# Reshaping a minibinder against a DUF3168 protein

The target was a DUF3168 domain-containing protein from Glutamicibacter.

Target sequence: MAEVLVFPDSVQAVLDLIDSKVFAGKQVRAGTYLPLTSFDSEPFALVIGEGGPPGYVDQVERVRIQIYGPYNDPLDIAKSMRAQLVGDNIDTPAGFIDNIKADQVPTQIPYHETVSMATLMLSVTSRPIL

Starting binder: HYSPEEREAIRKAFRMYKFVLEVNIENFDPNPQSAEQVRQLLIEILEKMYALEEGPYRGEIGALLEKAKGSEPKEAKELAIEAKAILEKILQ

Predicted structure:
């Protein structure tokens, strides 16, 4: 009887790679929900899992990152994140990641006072832990 | 009861609460842990609204706050939509 396979938590892996790290010269805080914070001075990255089928060989999950902050900071951070996160054979506290690819670097700046937003889409590939 | 400067600051705060609610509604993650975090955020926002609002919608804020405190994490999205609706009325 086949065991239930377990894969690294891709959202948590991405959070481990970006939370409290520096991108484009700015420290970025990250989470799975948008908190009340001073978006006009401190950037925040909202990390959203968009799922994917598990399998015995590989799991590919899509992870969307929405960066909020002042001026063009979100775009600069998104570009820096894409450059730093894309790669192969990545160790994270949440587990080993085979590769991270960036599907696209769309930028969208939502209207709200002094807060802008940029979006980064990732494909996260991992193999089973169990 | 509030000075003109205080009223302006409160309206700015309410616009920020609405913005934060909008983002969390649009990107709501039904995962129980994430949904619970949104529920707690909603309660925080409603408490701040109740403390600051003096107009005719204060009673609705209070009722929704009690409903949110008694709610399950999976209800957080719909309750956040209700909170946003109250803010829209206040900010008209």
């Amino acid at each position: 009887m086949a065991e239930v396979l377990v894969f690294p938590d891709s959202v948590q892996a991405v959070l481990d790679l970006i939370d409290s790290k520096v991108f484009a010269g700015k420290q970025v805080r990250a989470g799975t929900y948008l908190p009340l914070t001073s978006f006009d001075s401190e950037p925040f990255a909202l990390v959203i899992g968009e799922g994917g089928p598990p399998g015995y060989v590989d799991q590919v999950e899509r992870v969307r990152i929405q960066i909020y902050g002042p001026y063009n900071d979100p775009l600069d951070i998104a570009k820096s994140m894409r450059a730093q996160l894309v790669g192969d054979n990545i160790d994270t506290p949440a587990g080993f990641i085979d590769n991270i690819k960036a599907d696209q670097v769309p930028t969208q700046i939502p209207y709200h006072e002094t807060v802008s937003m940029a979006t980064l889409m990732l494909s996260v590939t991992s193999r089973p832990i169990l | 009861h509030y000075s003109p400067e205080e009223r302006e600051a409160i309206r700015k705060a309410f616009r920020m609460y609405k913005f934060v609610l909008e983002v969390n509604i649009e990107n709501f993650d039904p995962n129980p842990q994430s949904a619970e975090q949104v529920r707690q955020l909603l309660i925080e926002i409603l408490e701040k609204m109740y403390a600051l609002e003096e107009g005719p919608y204060r009673g609705e804020i209070g009722a929704l706050l009690e409903k949110a405190k008694g709610s399950e994490p999976k209800e957080a999205k719909e309750l956040a939509i209700e909170a946003k609706a109250i803010l829209e009325k206040i900010l008209q």

All structures and binding outcomes here were predicted by computation, and none was measured.

## The aromatic patch and the T32–Y33 loop

The first candidate carried F19→E in binder helix 1, where the phenylalanine had rested against target F39, Y68, H112 and V115. Following this change, the complex showed far weaker predicted binding than the reference, meaning the best design so far. The glutamate reached Y111 and hydrogen-bonded to H112 but left the rest of the patch, and binder R15 lost its salt bridge to target E113. A carboxylate was probably a poor substitute for a ring on so hydrophobic a surface.

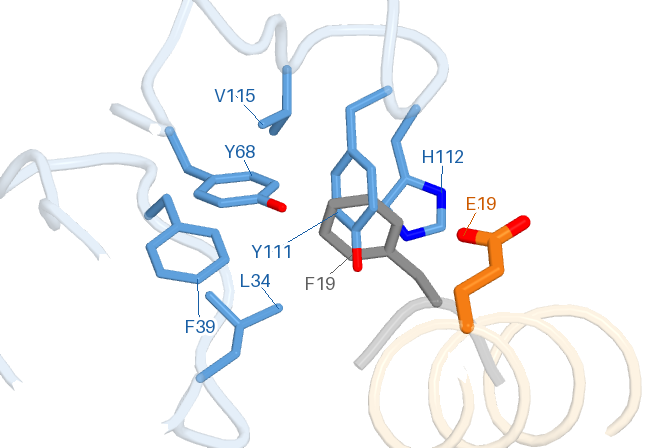
F19→E near target F39, Y68, H112 and V115, with the old side chain gray, the new one orange and target residues blue. Throughout, dashed lines are the polar contacts of just the one model drawn; a bond that most other predictions lack is treated as absent in the text.

In helix 2, V38→I replaced a valine that only grazed target Y33. It was predicted to be neutral for binding. The isoleucine settled against Y33, but binder N27 lost touch with target L46, perhaps offsetting the gain.

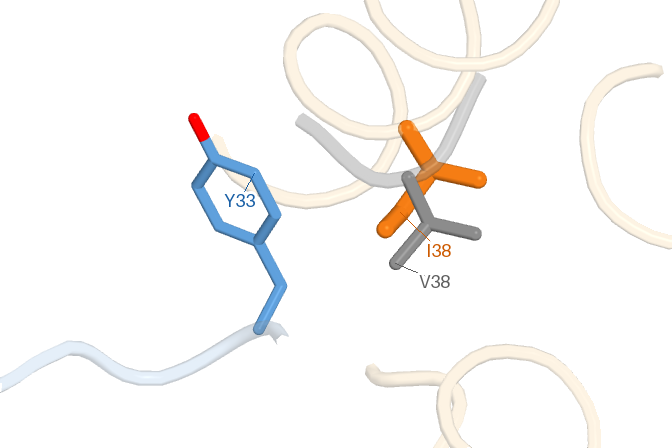
V38→I beside target Y33.

F19→R again removed the ring from the patch around target F39 and Y68. Taken alone, this variant was expected to bind less tightly than the reference. The arginine lay against target Y111 and hydrogen-bonded to its backbone, while binder M16, V20 and N27 each lost packing. With both charges faring poorly, the missing hydrophobic ring seemed the common cause.

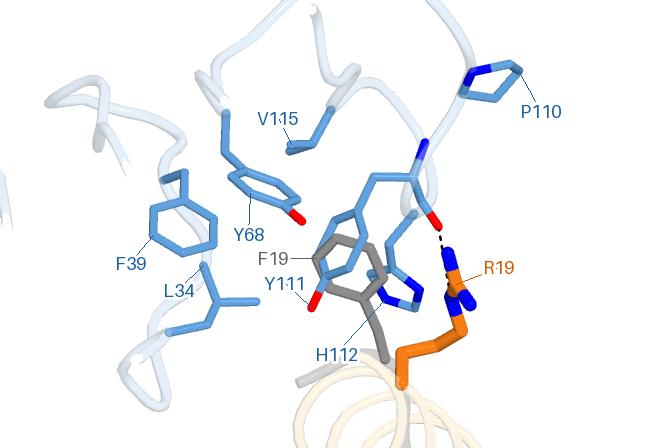
F19→R among target F39, Y68, Y111 and H112.

S34→G removed a helix 2 serine that hydrogen-bonded to target T32. Versus the reference, it was modelled as an about equally good binder. The glycine made no lasting contact, so that bond was probably worth little.

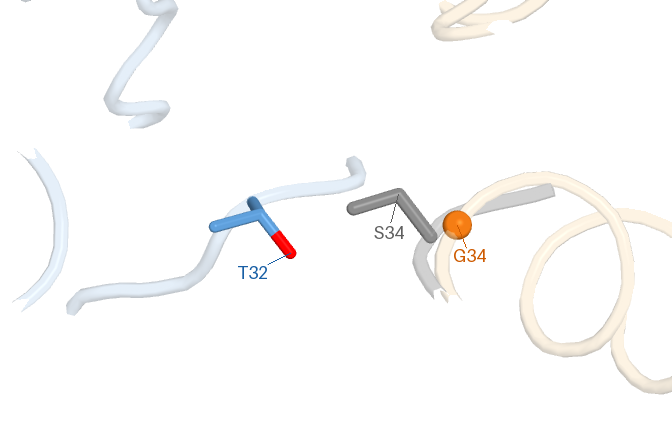
S34→G next to target T32.

F19→L + L41→S altered both the ring on the aromatic patch and a helix 2 leucine lying on target L36. As I read the prediction, this was a large loss for binding. L19 still touched target F39, H112 and V115 and added Y111, but missed Y68, while S41 met Y33 instead of L36. Either smaller side chain could have loosened the fit.

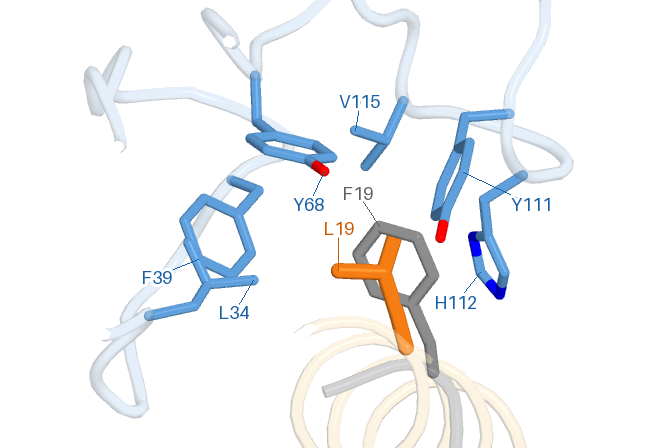
F19→L among target F39, Y68, Y111, H112 and V115.

## The L34 backbone and the strand face

N24→M replaced a helix 1 asparagine that nestled against target L34 and hydrogen-bonded to its backbone. Following the change, predicted binding was severely impaired, and the binder could not be placed reliably. Methionine cannot reproduce that amide's hydrogen bond, which may have held the helix in register.

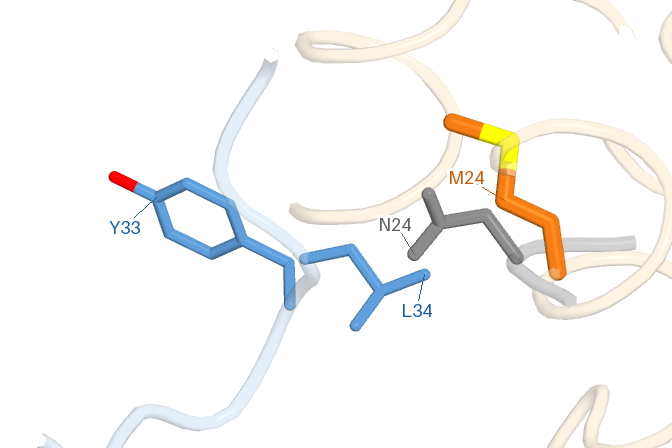
N24→M near target Y33 and L34.

One turn along, N27→F replaced an asparagine that touched target L46 and I48 and hydrogen-bonded to R64 and Q66. The change was computed to be favorable for binding, and this candidate became the reference. The ring lay across L46, I48 and Q66, and binder V38 now rested on target Y33. Covering the aliphatic strand residues apparently paid more than the hydrogen bonds, which water could also supply.

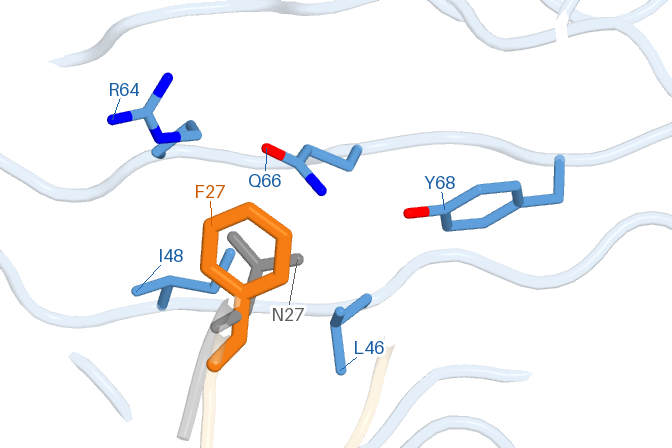
N27→F over target L46, I48, R64 and Q66.

## Helix 2 and the periphery

S34→Y + V38→A changed the serine bonded to target T32 and the valine on Y33. This variant was expected to bind less tightly than the reference. Y34 lay on T32 and hydrogen-bonded to target D9 and, through backbone, Y33. A38 kept its Y33 contact, and several other binder residues gained one, but binder L41 came off target L36. Helix 2 may have shifted unhelpfully, though neither change could be singled out.

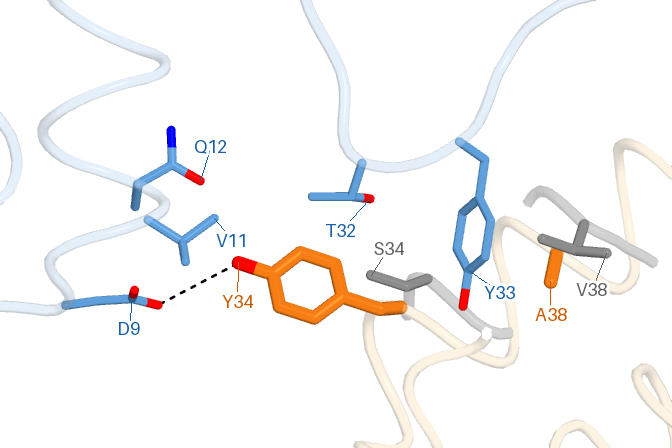
S34→Y + V38→A near target D9, T32 and Y33.

R15→H + E44→W replaced the helix 1 arginine paired with target E113 and a helix 2 glutamate lying against L36. Versus the reference, this was predicted to be a much weaker binder. It docked differently, with H15 just brushing target Y111 and H112, and W44 spread over L34, P35 and L36. The lost salt bridge, the bulky indole or both could have displaced it.

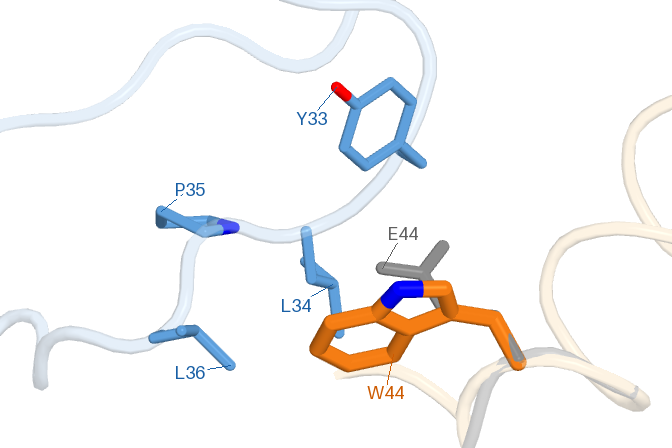
E44→W near target L34, P35 and L36, with the old binder superimposed on the new pose.

E72→A changed a binder loop residue with no persistent target contact. I read the prediction as a non-event for binding. The alanine also stayed clear, as expected away from the interface, and a new contact between binder M16 and target H112 made no evident difference.

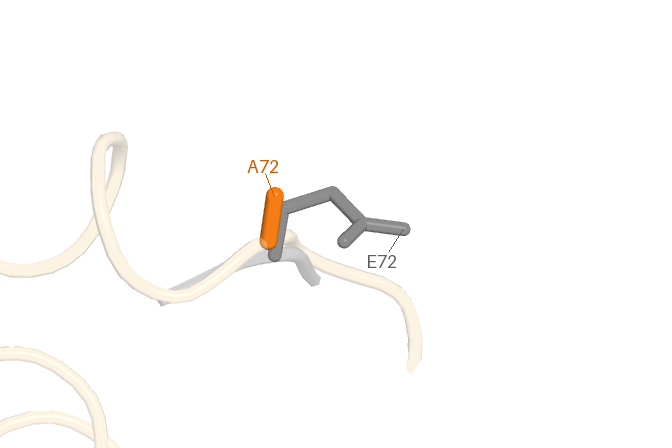
E72→A, with no target residue near enough to draw.

## Along helix 1 and across to helix 2

M16→F + P30→K replaced a methionine on target F39 and, at the end of helix 1, a proline with no regular target contact. Following these changes, the complex showed improved predicted binding, and the candidate became the reference. F16 covered target L36, T37 and F39. K30 lay along I48 and formed a salt bridge with E50, though near the like-charged R64. Binder N31 also gained hydrogen bonds to the target backbone at T32 and V47. Broader hydrophobic cover and a better-seated helix end were both plausible causes, and neither change was tested alone.

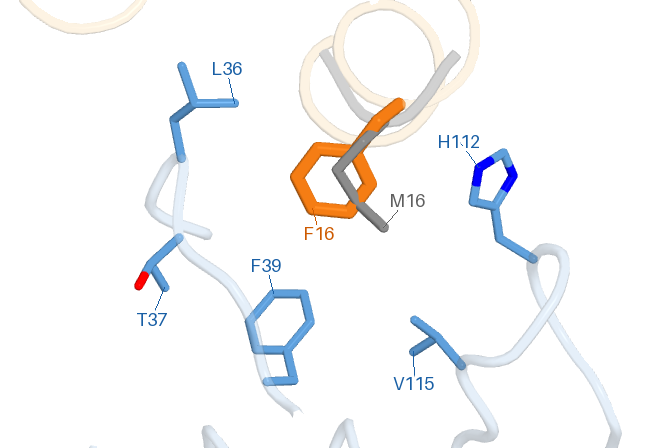
M16→F beside target L36, T37 and F39.

K30→R exchanged the lysine that touched target I48 and paired with E50. It was computed to be neutral for binding. The arginine kept both interactions and the proximity to R64, so the two cations seemed interchangeable.

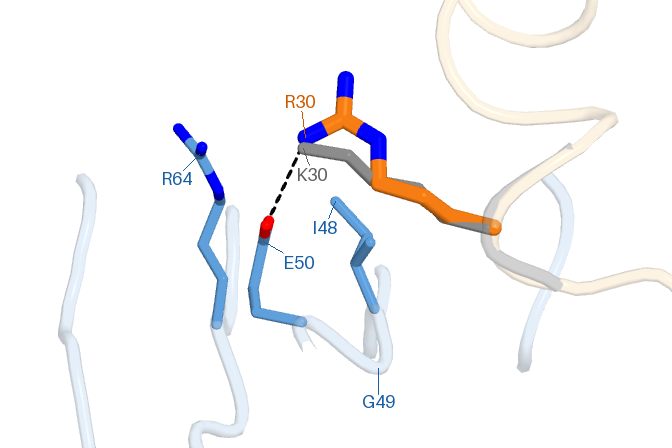
K30→R near target I48, E50 and R64.

S34→A trimmed a serine that by now hydrogen-bonded to target T32 and lay against T32 and Y33. Taken alone, the variant was expected to bind about as tightly as the reference. The alanine kept the packing without the hydrogen bonds, again suggesting that the hydroxyl was dispensable.

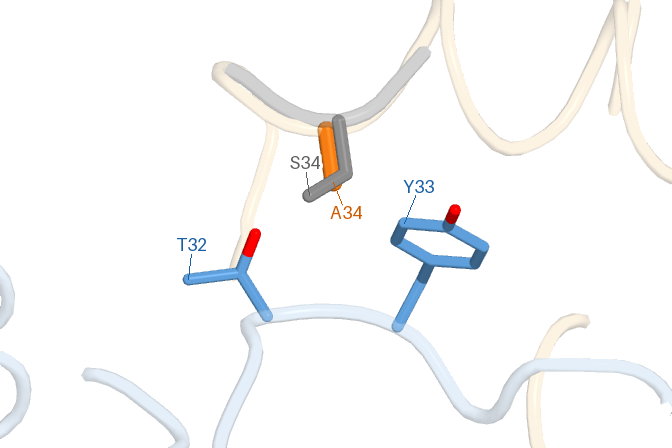
S34→A beside target T32 and Y33.

N24→M + Q33→L replaced the asparagine bonded to the target's L34 backbone and a helix 2 glutamine resting on T32. Versus the reference, it was modelled as a far weaker binder. No trustworthy pose emerged. N24→M had done the same alone, making it the likely cause and leaving the effect of Q33→L unknown.

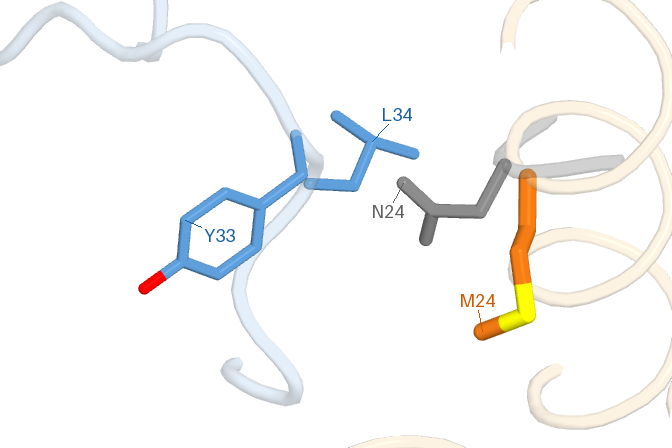
N24→M near target Y33 and L34.

K30→N removed the charge paired with target E50, shortening a side chain that also lay on I48. To my eye, the prediction showed no real change in binding. The asparagine kept I48 and hydrogen-bonded to the backbone of G49. Either the salt bridge had added little, or the new bond and relief from R64's repulsion compensated.

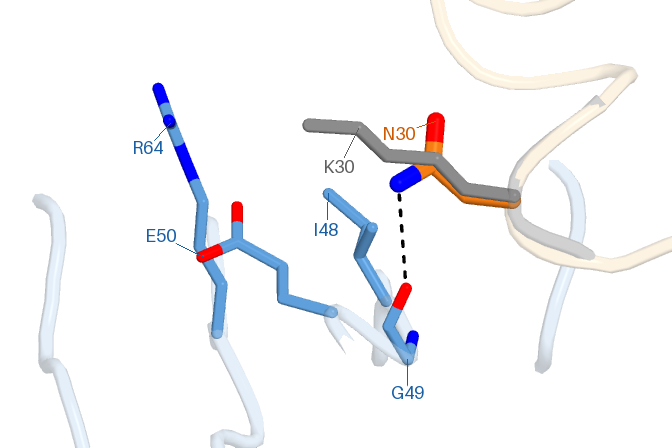
K30→N near target I48, G49, E50 and R64.

L41→V + E44→W changed helix 2 residues that both lay on target L36. Following this pair, predicted binding was impaired. W44 stayed on L36, but V41 met target Y33 instead, and binder V38 lost its Y33 contact. The shorter valine may have undercut the packing around L36, or the tryptophan may have crowded it.

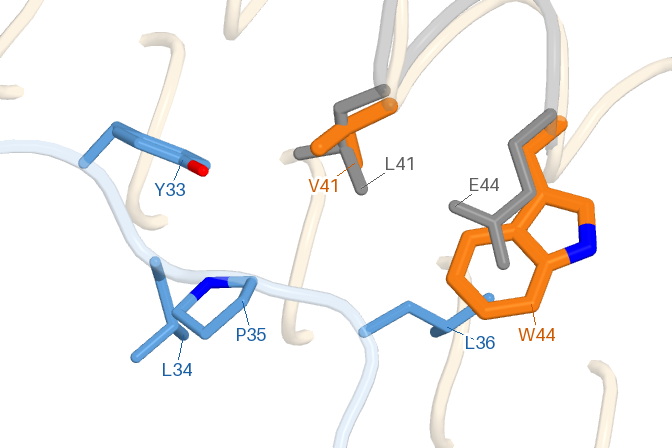
L41→V + E44→W near target Y33, L34, P35 and L36.

## What the target wants

The best design overall carried M16→F + N27→F + P30→K, and its predicted binding was far better than the starting binder's, with a confidently modelled interface.

Final binder: HYSPEEREAIRKAFRFYKFVLEVNIEFFDKNPQSAEQVRQLLIEILEKMYALEEGPYRGEIGALLEKAKGSEPKEAKELAIEAKAILEKILQ

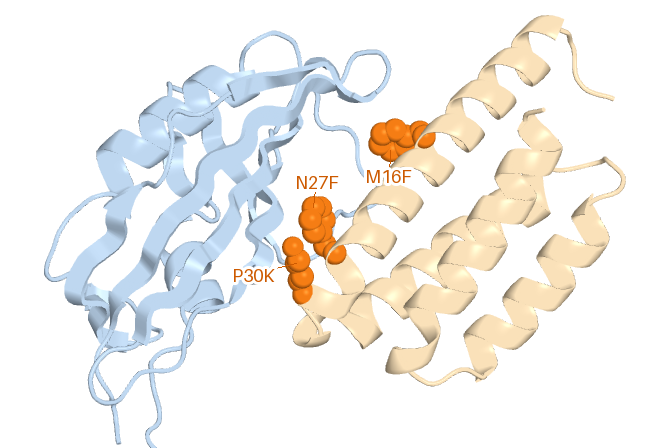
The final complex, with the target pale blue, the binder pale orange and the changed side chains as orange spheres.

The predictions favored aromatic side chains along binder helix 1: F19 by target Y68 and H112, F27 across L46 and I48, and, less certainly, F16 over L36 and F39. Between F19 and F27 they favored N24, whose amide bound the target's L34 backbone. Binder position 30 accepted lysine, arginine or asparagine, all touching target I48, so a positive charge appeared optional.

Target L36 was enclosed by binder F16, Y17, L41, E44, I45 and K48. Keeping L41, E44 and the R15 salt bridge to target E113 looked prudent, although those positions were changed only in combinations. Binder position 34 tolerated glycine or alanine, 38 isoleucine and 72 alanine, without predicted gain.

The predictions argued most clearly against a charge at binder position 19 or methionine at 24. More tentatively, they disfavored a shorter side chain at 41, tryptophan at 44, and tyrosine at 34 combined with alanine at 38.